The starting design is an 89-residue minibinder that sits against a mostly loop-built surface of a Knr4/Smi1-like domain-containing protein. All structures and effects described here are computed predictions, judged at the interface, and none is a measurement.

Target: MQIVKQLVERHQANTRPADQASIQALEQKLPFPLSSEYQSFLSDFGVIVFGAYETYGLGVPEDHYLNVLNAYADLSRDSSYPANAVPLLEVGDGQYYLYDNKAQRIVLWAMPNGGIVRVLDEGLEAFLSQKIFGE

Starting binder: NKRRSKQRRKIRRKAGKYAKESRRQARLNPQFAEPLLKMAKKLNKLIEEMNSVVFKPVLPKKALEKFKRDFKELEPQAKELLAIVRAAQ

The two are predicted to dock like this:
């Protein structure tokens, strides 16, 4: 996450780095393991807030709307919600970017019952750099 | 509460779209760059104010009403400026 770290510092983006205990608690509550890439995102940033963008994640109170477990619990009720995925960023109009922990890919997903609209070519770091910071 | 935070996020999303488009048009149409970049700066200031309360446990009703009022003032100006720029293309 070195490129994203530099962008967060340069732009003074708001972050709440998560401790290892909260990351382990999240992994124990989800029905799939977290990728090492996503765990690094949580430990380095927790959430990222900059400009018009905010990510789901950790480092916020458990009842906060950016808490990824809360968002997962809400969104995964939709039968089209893909396996192994956590919510990453809300687009609006029922659309969300999700991170697939098994494939290590970003997908655009639509509710209700919309399924995966698009699978992105870039990985997590490139997606965050481009989407949040325009780089 | 959830309703107020959702309204703040909706305003921020709209303001962000106008700010991004204003900056894009400023690059494409240098003759309009000054007013476009000034508009983007005003929208970004509102966005920063809205982001300053993201981590607070409760969004005060007065803060949301200020964000609504400020955006209600800026949105028509942004729309009009962008329409003028697009008509000149």
């Amino acid at each position: 996450m070195q490129i994203v770290k530099q962008l967060v510092e340069r732009h003074q983006a708001n972050t709440r780095p998560a401790d290892q205990a909260s990351i382990q608690a999240l992994e124990q509550k989800l029905p799939f393991p977290l990728s090492s890439e996503y765990q690094s995102f949580l430990s380095d940033f927790g959430v990222i807030v900059f400009g018009a963008y905010e990510t789901y994640g950790l480092g916020v109170p458990e009842d906060h709307y950016l808490n990824v477990l809360n968002a997962y619990a809400d969104l995964s009720r939709d039968s089209s919600y893909p396996a192994n995925a956590v919510p990453l960023l809300e687009v609006g109009d029922g659309q969300y970017y999700l991170y697939d922990n098994k494939a290590q890919r970003i997908v655009l997903w639509a509710m209700p019952n919309g399924g995966i609209v698009r699978v992105l070519d870039e990985g997590l770091e490139a997606f965050l750099s481009q989407k949040i910071f325009g780089e | 509460n959830k309703r107020r935070s959702k309204q703040r996020r909706k305003i921020r999303r709209k303001a962000g779209k106008y700010a991004k488009e204003s900056r894009r048009q400023a690059r494409l149409n240098p003759q309009f760059a000054e007013p476009l970049l000034k508009m983007a700066k005003k929208l970004n200031k509102l966005i920063e104010e809205m982001n300053s309360v993201v981590f607070k446990p409760v969004l005060p009703k007065k803060a949301l009403e200020k964000f609504k009022r400020d955006f209600k003032e800026l949105e028509p100006q942004a729309k009009e400026l962008l329409a003028i720029v697009r008509a000149a293309q």

On binder helix 1, R8, R9 and R12 face target A52, E54 and Y65. Helix 2 places I47 and N51 by target V49 and G51, and the following loop adds V54 and F55. Each step mutates the best design so far, called the reference.

## Step 1: I47L

Binder I47, on helix 2, rests against target G51. Changing it to leucine has a positive predicted effect, and I47L enters the reference. Leucine keeps G51 and also reaches target A52, probably because branching farther from the backbone fits these small loop residues better.

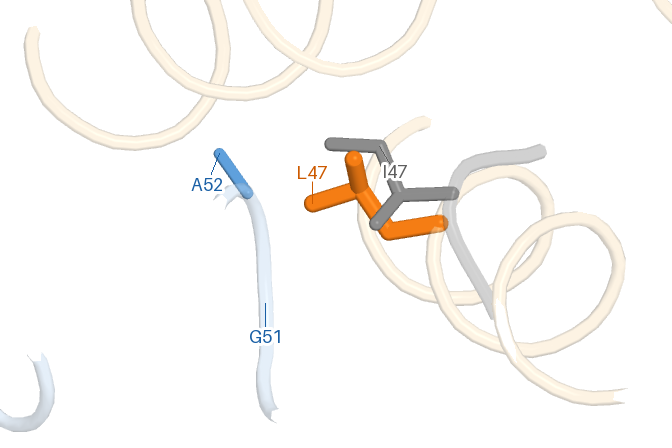
I47L beside target G51 and A52, with the old side chain gray, the new one orange and target residues blue. These views use one predicted model apiece and draw its polar contacts as dashes; the description keeps to bonds found in a majority of the models.

## Step 2: S5I

Binder S5, on helix 1, only grazes target Y65. The predicted effect is positive, so S5I is carried forward too. Isoleucine packs against Y65, plausibly giving the ring a better nonpolar partner. Binder R9 also gains contacts with target Y56 and E90, and binder R12 a hydrogen bond to the target G51 backbone.

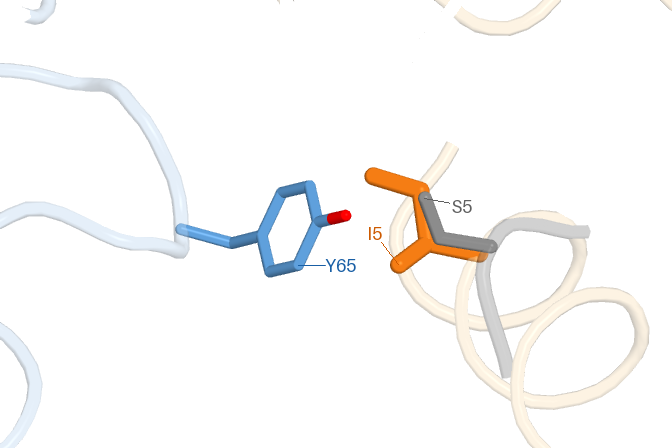
S5I beside target Y65.

## Step 3: V54H

In the binder loop, V54 touches target V49 and makes a backbone hydrogen bond to H64. Histidine has a strongly negative predicted effect. It keeps both contacts and adds hydrogen bonds to target E54 and Y65, but binder R9 and R12 lose contacts. The larger polar ring may disturb the neighboring interface.

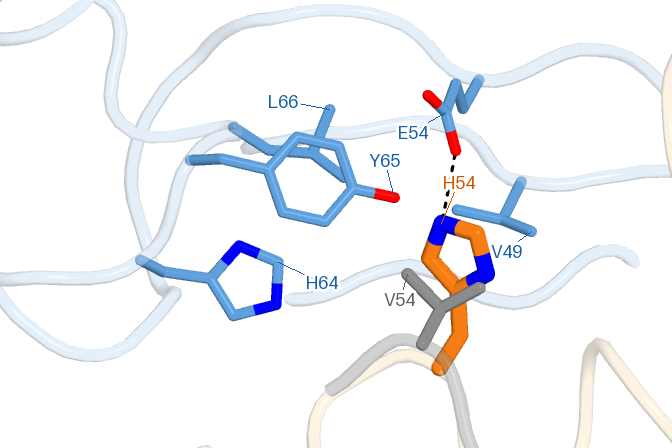
V54H among target V49, E54, H64, Y65 and L66.

## Step 4: N51F

Binder N51, on helix 2, lies against target V49 and hydrogen-bonds to the G51 backbone. Here the predicted effect is negative by a wide margin. Phenylalanine keeps V49 and reaches target N14, but loses the hydrogen bond, which the extra packing apparently cannot replace.

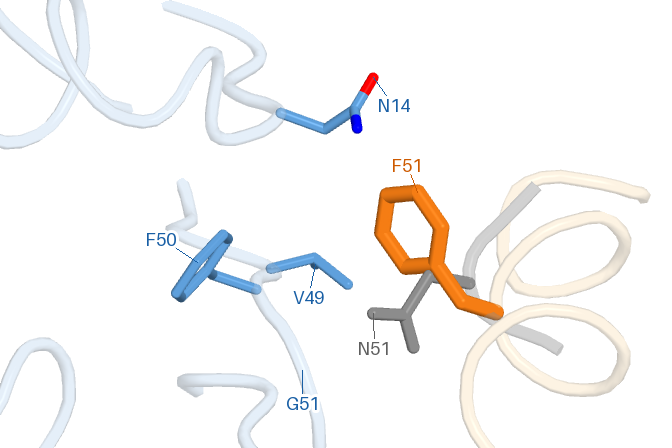
N51F with target N14, V49, F50 and G51.

## Step 5: I5F

Binder I5 leans on target Y65. An aromatic replacement gives a negative predicted effect. Phenylalanine still meets Y65, but the helix 1 contacts rearrange: binder R8 gains a salt bridge to target E54, while R9 loses its own and its hydrogen bond to Y56. The ring may be too bulky here.

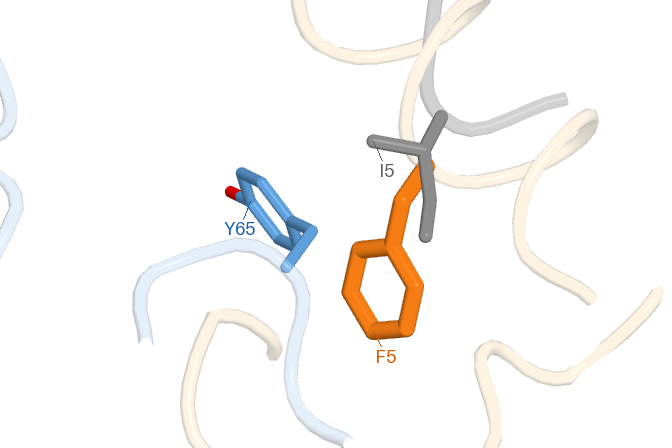
I5F next to target Y65.

## Step 6: L47M

Binder L47 covers target G51 and A52. With methionine, the predicted effect is about neutral, and the reference keeps leucine. Both contacts survive, although binder R9 and R12 each lose a hydrogen bond. A flexible hydrophobic chain seems an adequate substitute.

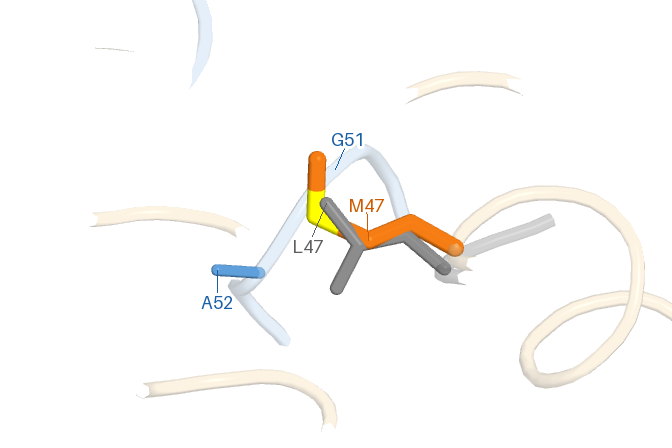
L47M against target G51 and A52.

## Step 7: L47V

This mutation shortens the same binder leucine over target G51 and A52. The predicted effect is large and negative. Valine reaches only G51, while binder R12 loses its hold on target Y53 and R9 its bond to Y56. Like the original isoleucine, valine branches near the backbone, and it probably lacks the necessary reach.

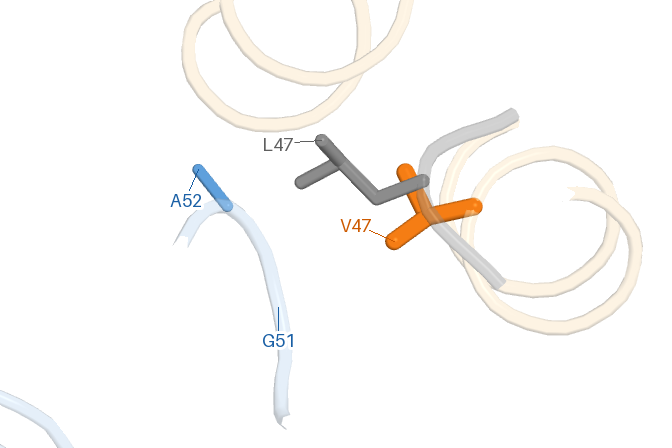
L47V with target G51 and A52.

## Step 8: I5T

Threonine replaces the binder isoleucine that contacts target Y65. The predicted effect comes out negative. The Y65 contact remains and nothing changes elsewhere, so the contacts do not explain the result. A hydroxyl may simply suit the ring less well than a hydrocarbon group.

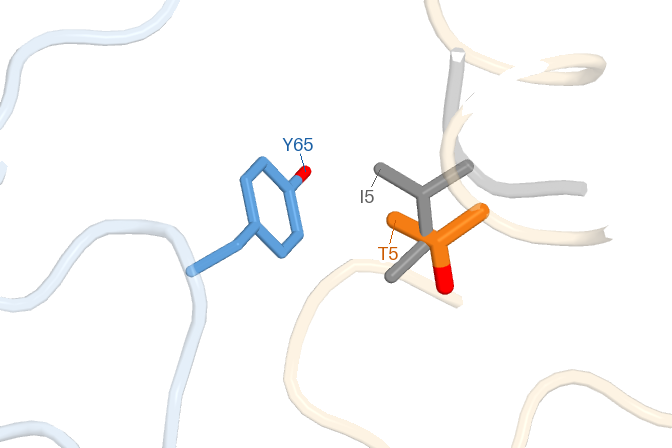
I5T beside target Y65.

## Step 9: V54E

Binder V54, which contacts target V49 and H64, becomes glutamate. This has a sharply negative predicted effect. The new residue retains both partners, touches target L66 and hydrogen-bonds to Y65, but sits close to the target's own E54. Repulsion likely contributes, though the histidine result suggests that size or polarity also matters.

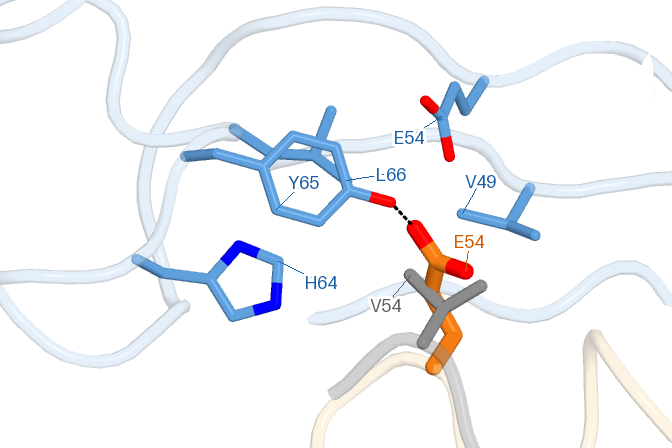
Binder V54E among target V49, E54, H64, Y65 and L66.

## Step 10: I5V

Valine trims one carbon from binder I5, the partner of target Y65. The predicted effect is negligible, and isoleucine stays in the reference. Valine still packs against the tyrosine. Since similarly shaped threonine fares worse, nonpolar character appears more important than that extra carbon.

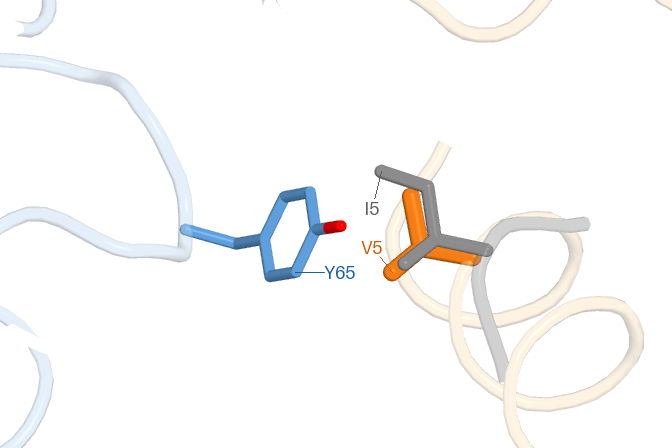
I5V next to target Y65.

## Step 11: L47H

Histidine takes the place of binder L47 against target G51 and A52. Its predicted effect is negative. Both contacts persist, while binder R8 gains a salt bridge to target E54 and R9 stops packing against E90. These shifts offer no clear explanation, but a polar ring may fit less well than leucine or methionine.

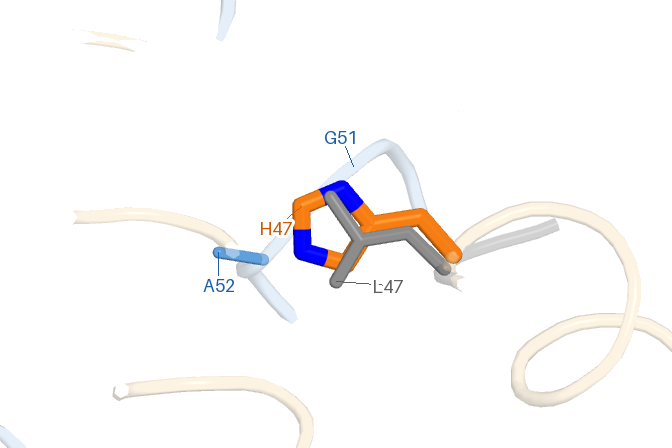
L47H over target G51 and A52.

## Step 12: R12K

Binder R12, on helix 1, touches target A52, Y53 and E54, forms a salt bridge with E54, and hydrogen-bonds to the G51 and Y53 backbones. Lysine brings a positive predicted effect and joins the reference. It keeps only the A52 contact and the salt bridge, while binder R9 gains packing against target E54. Contacts alone do not explain the improvement; perhaps the smaller charged group eases crowding.

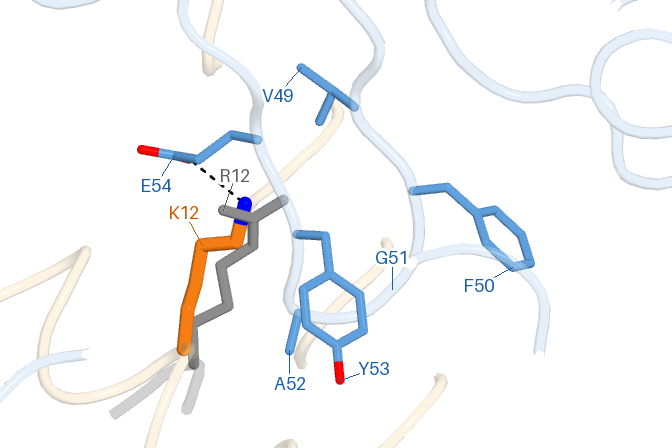
R12K along the target loop from V49 to E54.

## Step 13: R9E

Binder R9, on helix 1, forms salt bridges with target E54 and E90, hydrogen-bonds to Y56 and rests on Y65. Reversing its charge produces a negative predicted effect. Glutamate hydrogen-bonds to Y65, but loses both bridges and the Y56 bond. Its charge lies near target E54, a likely mismatch with this acidic patch.

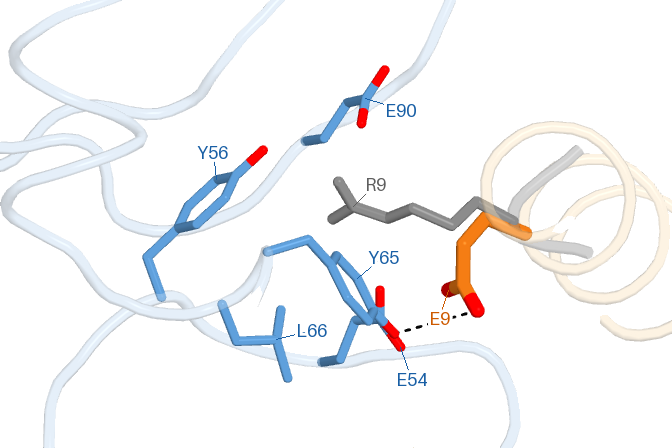
R9E with target E54, Y56, Y65, L66 and E90.

## Step 14: R9Q

Glutamine removes the charge that binder R9 offers target E54 and E90. The predicted effect is roughly neutral, so arginine stays. Glutamine makes only a hydrogen bond to target E54, while binder K6 picks up a salt bridge to E90, which may compensate.

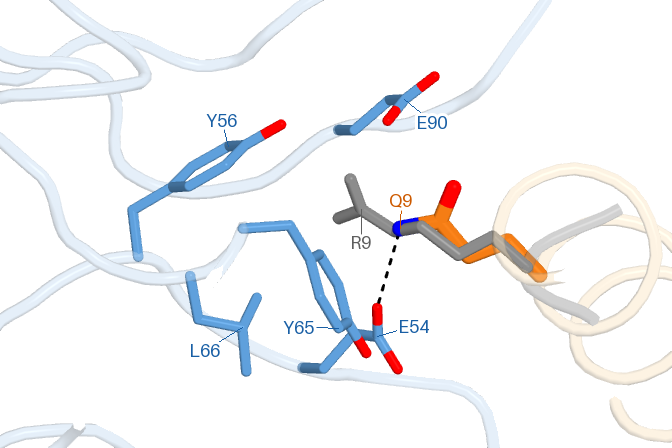
R9Q among target E54, Y56, Y65, L66 and E90.

## Step 15: G16L

Binder G16, on helix 1, scarcely reaches target A52. For leucine, the predicted effect is negative. It packs against target A52 and Y53, but binder R9 loses its Y56 bond and E54 packing, and binder R13 its contact with target G92. The added bulk may change how the helix sits.

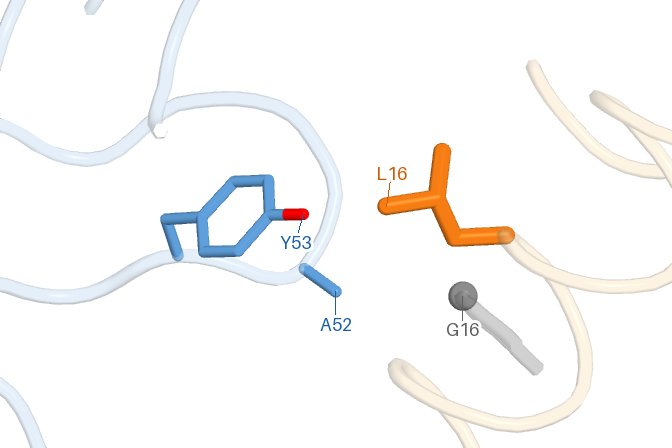
G16L beside target A52 and Y53.

## Step 16: G16N

Asparagine puts a polar side chain where binder G16 just brushes target A52. The predicted effect is again negative. Asparagine contacts A52, but binder L47 loses that partner, and binder R13 loses target G92. With polar and nonpolar replacements both faring worse, limited space is the likely cause.

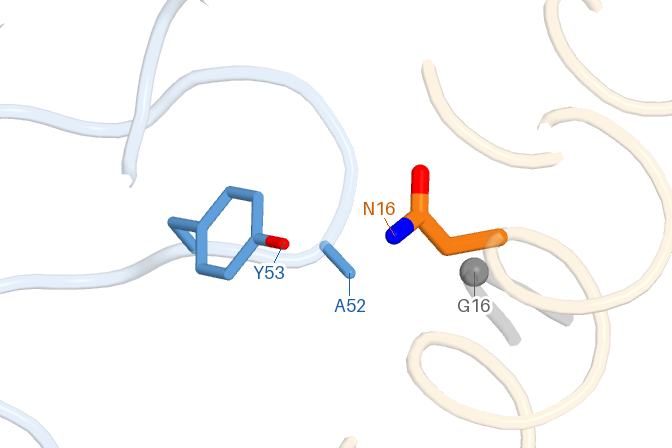
G16N beside target A52 and Y53.

## The resulting design and the target's preferences

The best variant is S5I+R12K+I47L. Its predicted effect relative to the start is strongly positive, and its interface is confidently modelled.

Final binder: NKRRIKQRRKIKRKAGKYAKESRRQARLNPQFAEPLLKMAKKLNKLLEEMNSVVFKPVLPKKALEKFKRDFKELEPQAKELLAIVRAAQ

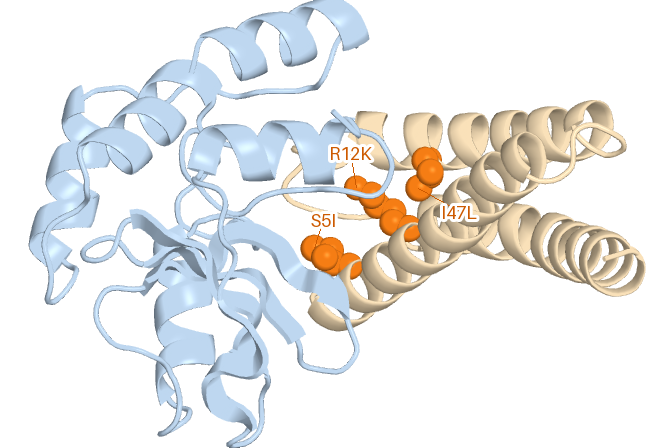
The final complex, with the target pale blue, the binder pale orange and the side chains changed by S5I+R12K+I47L as orange spheres.

On binder helix 1, the predictions favor isoleucine or valine at position 5 against target Y65, lysine over arginine at 12, and glycine at 16. Binder R9, K12 and R13 pair with the acidic patch of target E54 and E90, although glutamine is tolerated at 9.

On helix 2 and the loop, they favor leucine or methionine at 47 to cover target G51 and A52, asparagine at 51 to bond to the target backbone, and compact, nonpolar valine at 54. Binder F55 packs among target N14, R16, V47, V49 and V60, and binder R8 hydrogen-bonds to target Y65, but neither position is varied here.

The largest predicted penalties come from valine at binder position 47, phenylalanine at 51, and histidine or glutamate at 54. The predictions also disfavor phenylalanine or threonine at 5, glutamate at 9, leucine or asparagine at 16, and histidine at 47. Several of these add contacts, so a new contact needs weighing against what it displaces.